Student: The target is 5-formyltetrahydrofolate cyclo-ligase from Ferrimonas: MECDHRALLRRQLRQARQKLNHEQQKQAAIALATYLPDHSLVQHASQIAIYIANDGELDPHLLAEVLHARGKQLALPVMHPFSPNQLLFQRYQPGQSLRTNRFQIPEPALAKPDIVPLQELDLVLMPLVGFDGEGHRLGMGGGFYDRTLGGFTTTQRPQLLGLAHSVQEVAQLPNEAWDVPLDAVATEQGLRRFRT

The starting design is an 88-residue minibinder: PSRAFREAMADLSLFAYEFADGMRMARFNGMPESDVREIYSRARGFLGAVFAKYGKSEELVSSLRADIRENYNEEDIRDIEEVIQSHV

The two are predicted to dock like this:
Amino acid sequence: MECDHRALLRRQLRQARQKLNHEQQKQAAIALATYLPDHSLVQHASQIAIYIANDGELDPHLLAEVLHARGKQLALPVMHPFSPNQLLFQRYQPGQSLRTNRFQIPEPALAKPDIVPLQELDLVLMPLVGFDGEGHRLGMGGGFYDRTLGGFTTTQRPQLLGLAHSVQEVAQLPNEAWDVPLDAVATEQGLRRFRT
Amino acid sequence: PSRAFREAMADLSLFAYEFADGMRMARFNGMPESDVREIYSRARGFLGAVFAKYGKSEELVSSLRADIRENYNEEDIRDIEEVIQSHV
């Protein structure tokens, strides 16, 4: 019964996200790219992981272009070829050719010299299905970021910034021992830090 | 070294990194034995494909072993060597 609670919330929040029309999505992407590059969390980061938007996610592509133009080093997640539900991160430049993985998500081809170890990333921008006011997050249910980041201490891992539409906030999310919390969330309305 | 050798070593270096990374994560997260077996199976398949593409030579295997001894800790080396041994 309680396991179904996360699944129900995930379904409801994905639907709310999917109801945003193209103009709302465009304006959210513009808003993000306008304010976020100047925020101290981003200004202090040199190596930044981003993602390719899917399924109505807040799209960071304009932000990526701005960050790249400002000299930030970008990376994209790639599905780990051997370990289930785990990610690697590969150096990326906007406009670079991408392939689709088995989930129809674009990713760069892996090459060892271009793999960015997690401990070299300063900031990870990650997609969300939902978040609450305490930095708990709800993802797509595969646990990819949790499995990937859970192997590191908080001092060894990058800062974690969730990107979400404001409609994806809930009052409170159930918290699991394996869940890696956010350091901050950024929406079309601004950034909120959760670190204390 | 030839172009083919350099390309083979690039793939072998990637194999070693990906496998060691997957195994370290599996140990940290306490993954079930079935998931650990899948990591090995996928890695064995990948290594086999590299050898099928470029040919398995004593020079390639020796160079791979030198690369892993230089770049990985003893636990990773044991894991990677188990996969290598399945092909020699």

How does it sit?

Tutor: Its first helix runs from the target's Leu110 and Lys112, past the loop carrying His80 and Phe82, to Arg147 and Gly151. Its second helix helps surround target Phe82 and reaches Pro84. All structures and binding outcomes here are computational estimates, not measurements.

Student: The first trial is p.Leu14Trp/p.Arg42Thr. Binder Leu14 rests against target Leu110 and Lys112, and binder Arg42 against target Phe82, near the like-charged Arg102. What happens to complex formation?

Tutor: It is predicted to be strongly disfavoured. No reliable pose emerges, and this pair alone cannot assign blame. The start remains the reference, our best design so far.

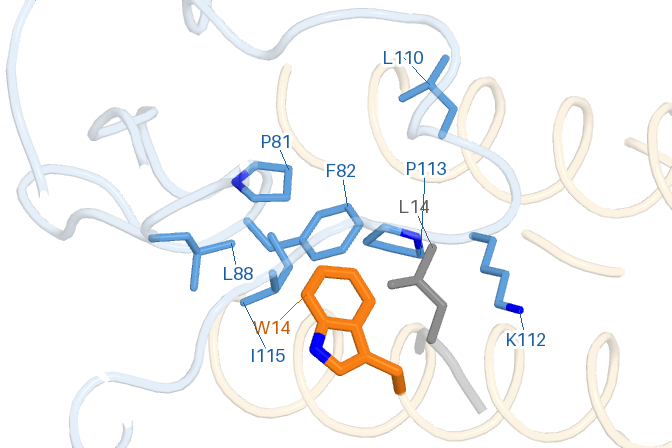
The p.Leu14Trp site, with the old side chain gray, the new one orange and target residues, including Leu110 and Lys112, blue. Each close-up shows one of several predicted models, with close polar atoms joined by dashes; the text counts only contacts that most of the models share.

Student: Binder Asp35 touches target Pro84. True or false: p.Asp35Met boosts affinity.

Tutor: True, predicted affinity rises, and this becomes the reference. Methionine also touches Pro84, while binder Met31 leaves it. A nonpolar chain probably suits the proline ring better than a carboxylate does.

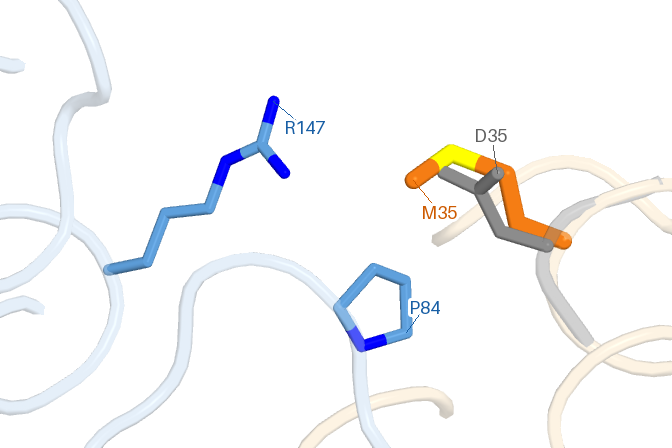
Substitution p.Asp35Met beside target Pro84 and Arg147.

Student: Binder Gly22 grazes target His80, Ser83 and Gln86, and binder Phe28 lies on target Gly151. Does p.Gly22Lys/p.Phe28Thr bind about as well as the reference?

Tutor: No, it is predicted to bind far worse and cannot be placed with confidence. Lysine may crowd the target loop, or threonine may cover too little surface.

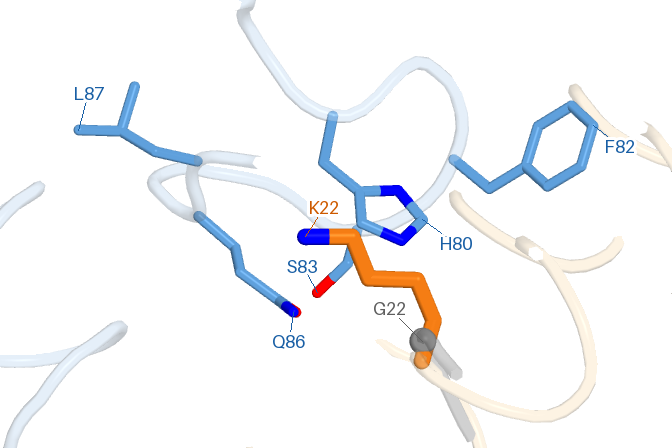
Substitution p.Gly22Lys, overlaid on the reference pose, near target His80, Ser83 and Gln86.

Student: Binder Asn29 hydrogen-bonds to target Arg147's backbone in the start, but only brushes that residue in the reference. How does p.Asn29Gln affect complex formation?

Tutor: It is predicted to be strongly favoured, and the substitution is kept. Glutamine hydrogen-bonds to the backbones of target Arg147 and Gly150, and to the arginine's side chain. Its extra methylene probably brings the amide within reach.

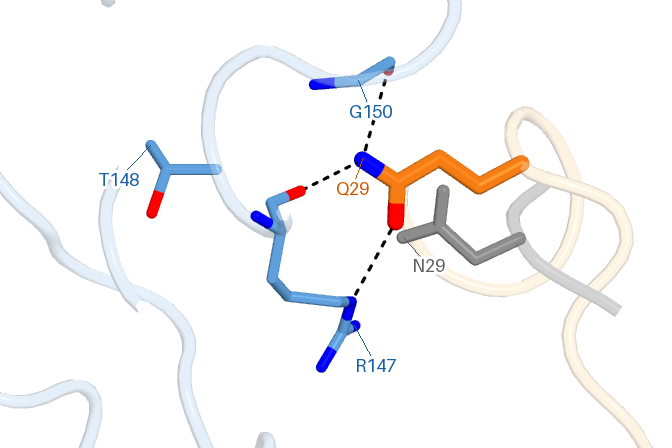
Substitution p.Asn29Gln with target Arg147, Thr148 and Gly150.

Student: Would p.Gln29Asp/p.Tyr72Trp raise affinity? It replaces that hydrogen-bonding glutamine and a binder loop tyrosine that skims target Lys112.

Tutor: No, predicted affinity falls. Aspartate forms a salt bridge with target Arg147 but lacks the backbone bonds, and tryptophan finds no lasting contact. Binder Met25 and Phe28 also leave target Phe152. The charge pair may be poor compensation, though either substitution could be responsible.

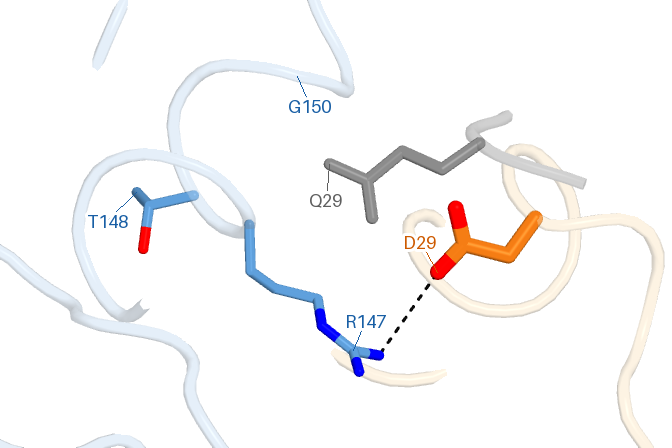
Substitution p.Gln29Asp near target Arg147 and Gly150.

Student: Binder Arg42 now touches target Phe82 and Pro84. Claim: p.Arg42Pro and the reference bind about equally.

Tutor: False; modelled binding is far worse. Proline still meets Phe82, but binder Asp21 and Gln29 lose hydrogen bonds. Lacking a backbone amide hydrogen, proline probably distorts the second helix.

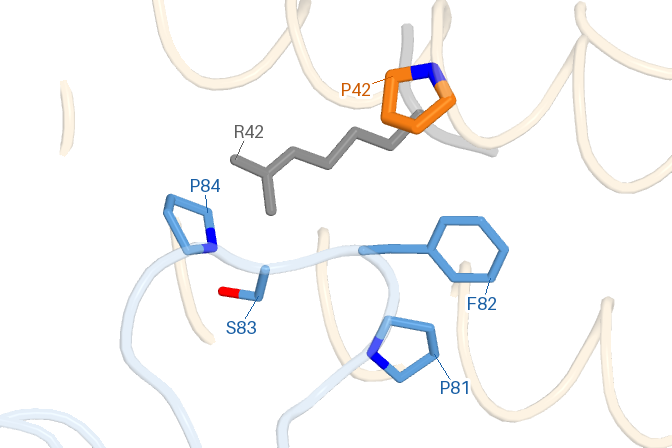
Substitution p.Arg42Pro beside target Phe82 and Pro84.

Student: Binder Glu38 leans on target Pro84. What does p.Glu38Lys do to complex formation?

Tutor: It is predicted to be disfavoured. Lysine touches the same proline, so the contacts don't explain the loss.

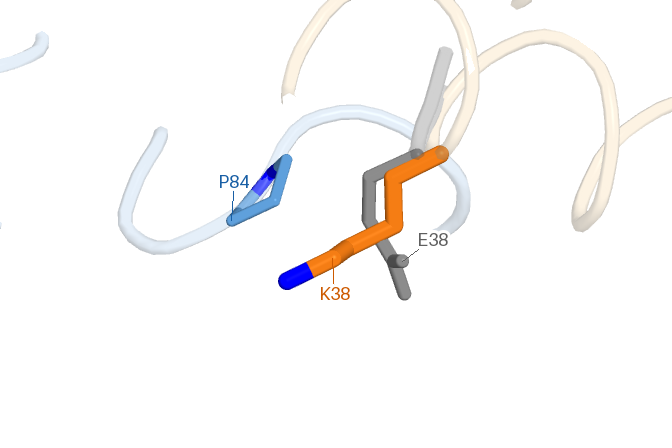
Substitution p.Glu38Lys next to target Pro84.

Student: True or false: p.Gly22Thr, at the glycine grazing target His80, Ser83 and Gln86, increases affinity.

Tutor: False; computed affinity drops sharply. Threonine hydrogen-bonds to His80, but binder Glu18 and Asp21 lose their bonds to it. A side chain here seems to push the loop out of its fit.

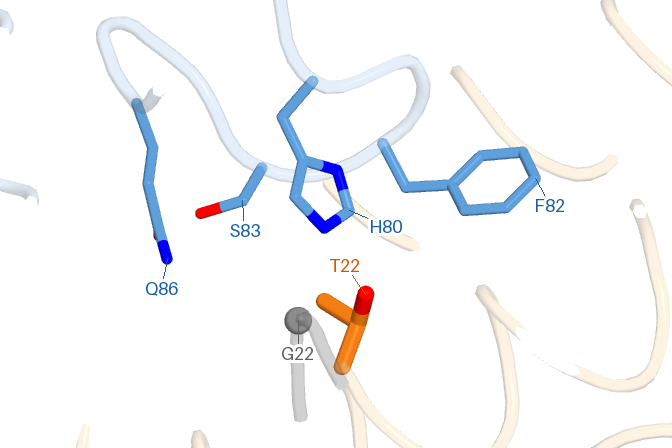
Substitution p.Gly22Thr among target His80, Ser83 and Gln86.

Student: Binder Tyr17 lies against target Lys112 and Ile115. Is p.Tyr17Trp roughly equal to the reference?

Tutor: No, it is expected to bind far worse. Tryptophan keeps those contacts and adds target Leu88, but binder Asp21 loses its bond to target Gln86. The larger ring may shift the helix.

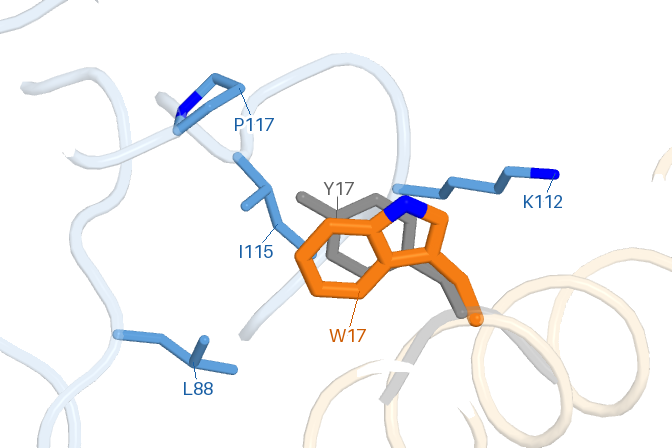
Substitution p.Tyr17Trp with target Leu88, Lys112 and Ile115.

Student: Predict complex formation for p.Leu14Trp alone, replacing the leucine against target Leu110 and Lys112.

Tutor: It is predicted to be strongly disfavoured, with no dependable pose. Tryptophan is probably too bulky here. That could account for the first trial, though it says nothing about p.Arg42Thr alone.

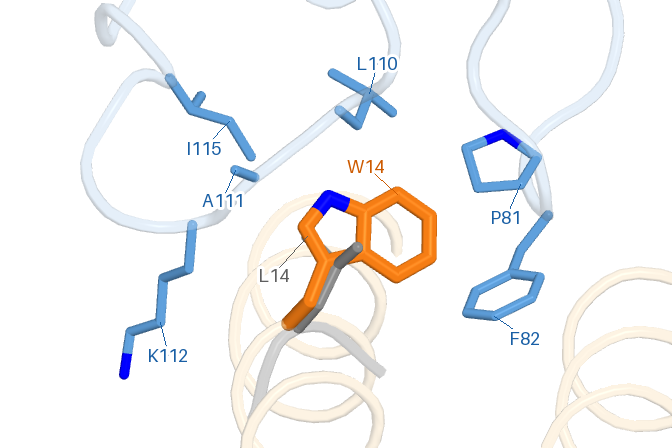
Substitution p.Leu14Trp, overlaid on the reference pose, near target Leu110 and Lys112.

Student: Binder Met25 contacts target Gln86 and Phe152. Would p.Met25Tyr boost affinity?

Tutor: No, predicted affinity falls steeply. Tyrosine keeps Gln86, leaves Phe152 and bonds to target Arg147's backbone, while binder Gln29 and Met31 lose their hold on that arginine. It appears to displace its own neighbours.

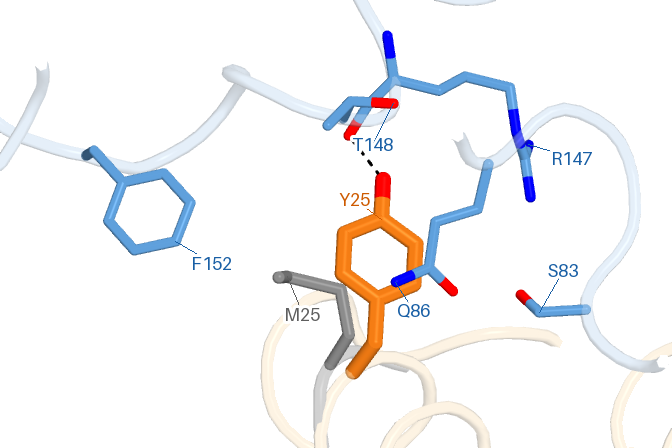
Substitution p.Met25Tyr among target Gln86, Arg147 and Phe152.

Student: Binder Phe19 and Phe46 both meet target Phe82. Claim: p.Phe19Tyr/p.Phe46Trp binds about as well as the reference.

Tutor: False; it is predicted to bind worse. Both new rings still touch Phe82, so the contacts reveal neither a cause nor which substitution matters.

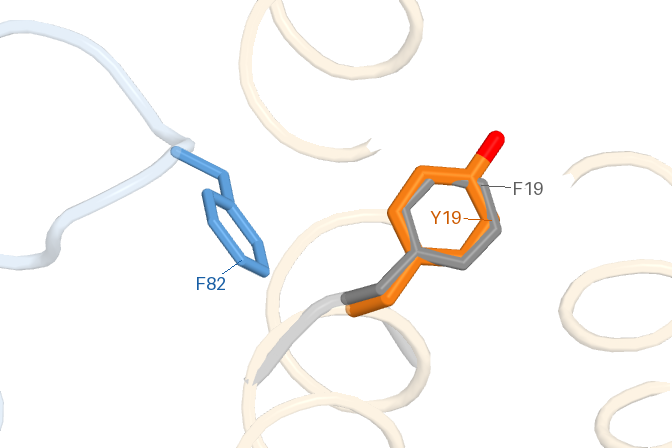
Substitution p.Phe19Tyr beside target Phe82.

Student: Binder Asp21 hydrogen-bonds to target His80 and Gln86, and binder Phe28 covers target Gly151 and Phe152. How does complex formation fare with p.Asp21Gln/p.Phe28His?

Tutor: It is predicted to be strongly disfavoured, and no trustworthy arrangement emerges. Glutamine may be too long for those bonds, or histidine too polar for that patch; the effects aren't separated.

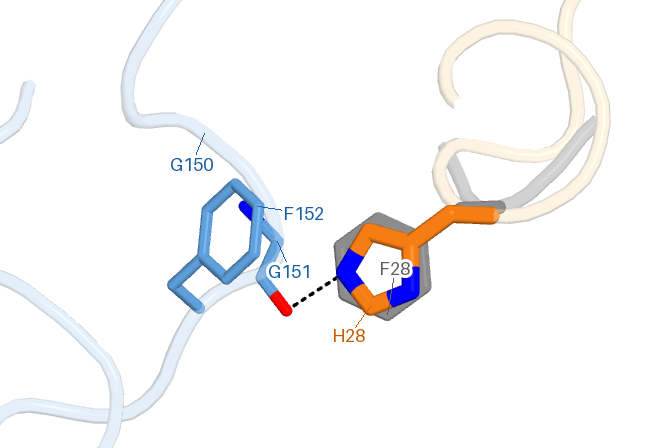
Substitution p.Phe28His near target Gly151 and Phe152.

Student: True or false: p.Tyr72Asp, at the tyrosine skimming target Lys112, improves affinity.

Tutor: False; modelled affinity is much lower. Aspartate makes no consistent target contact, and losing so faint a touch hardly explains the drop. Tyrosine might support the binder's own fold.

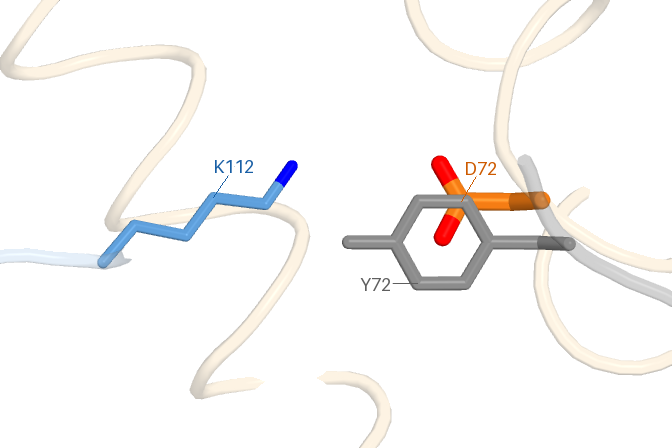
Substitution p.Tyr72Asp with target Lys112.

Student: Binder Glu18 makes a backbone hydrogen bond with target His80 and touches Pro81 and Phe82; binder Phe19 also touches Phe82. Does p.Glu18Leu/p.Phe19Leu roughly match the reference?

Tutor: No, it is predicted to bind better and becomes the reference. Those contacts persist, and Leu18 also settles against His80. A nonpolar side chain may suit this ring-rich loop, but neither substitution can take the credit alone.

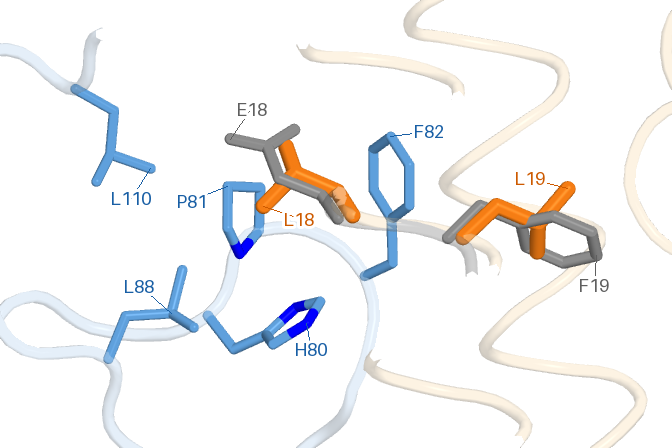
Substitutions p.Glu18Leu/p.Phe19Leu beside target His80, Pro81 and Phe82.

Student: Binder Leu19 now meets target Phe82, while Gly22 still grazes the target's His80, Ser83 and Gln86. What does p.Leu19Met/p.Gly22Asn mean for complex formation?

Tutor: It is predicted to be strongly disfavoured. Methionine keeps Phe82, and asparagine hydrogen-bonds to the residues glycine grazes. However, binder Leu18 loses its bond to His80, and binder Asp21 its bonds to His80 and Gln86. The resemblance to p.Gly22Thr suggests crowding, though methionine may contribute.

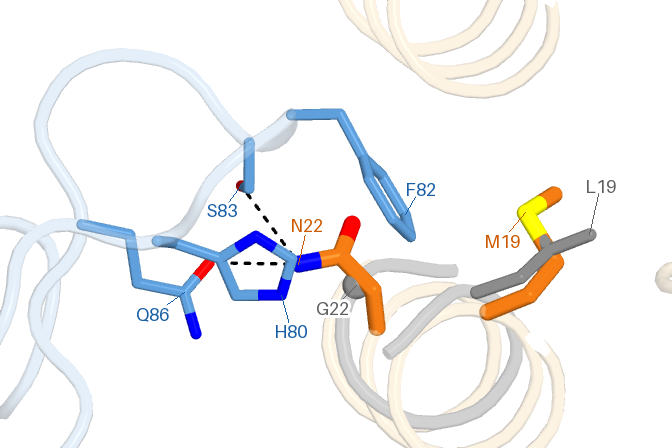
Substitutions p.Leu19Met/p.Gly22Asn among target His80, Phe82, Ser83 and Gln86.

Student: Binder Arg42 rests on target Phe82. Would p.Arg42Leu raise affinity?

Tutor: No, predicted affinity stays about level, so the reference stands. Leucine keeps that contact, and binder Met35 gains one with target Arg147. The position seems to need a helix-compatible side chain more than a charge.

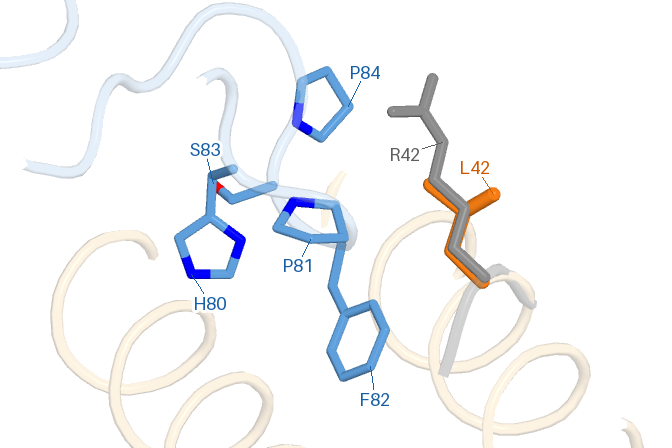
Substitution p.Arg42Leu near target Phe82 and Pro84.

Student: Which design is best overall?

Tutor: The one carrying p.Glu18Leu/p.Phe19Leu/p.Asn29Gln/p.Asp35Met, predicted to bind far better than the start: PSRAFREAMADLSLFAYLLADGMRMARFQGMPESMVREIYSRARGFLGAVFAKYGKSEELVSSLRADIRENYNEEDIRDIEEVIQSHV

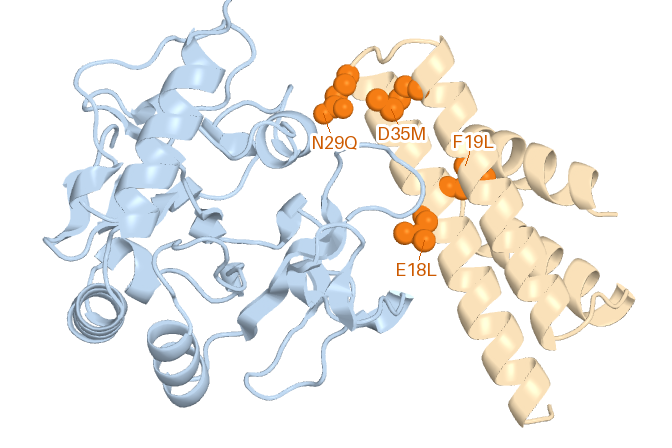
The whole final complex, with the target pale blue, the binder pale orange and side chains differing from the start as orange spheres.

Student: What does this target want from a binder?

Tutor: The predictions favour a nonpolar cradle for target Phe82, formed by binder Phe15, Leu18, Leu19, Ile39, Ala43 and Phe46, with arginine or leucine at 42. Nearby, they prefer binder Met35 against target Pro84, and glutamate over lysine at binder position 38.

They also favour polar groups with the right reach: binder Asp21 for target His80 and Gln86, and binder Gln29 for target Arg147 and Gly150. Binder Leu14 and Tyr17 cover the patch around target Lys112, while binder Met25 and Phe28 cover target Phe152.

On the binder, they argue against larger rings at 14, 17 and 25, proline at 42, aspartate at 72 and replacing Gly22. In these models, a new contact is a poor trade when it costs the hydrogen bonds of Asp21 or Gln29.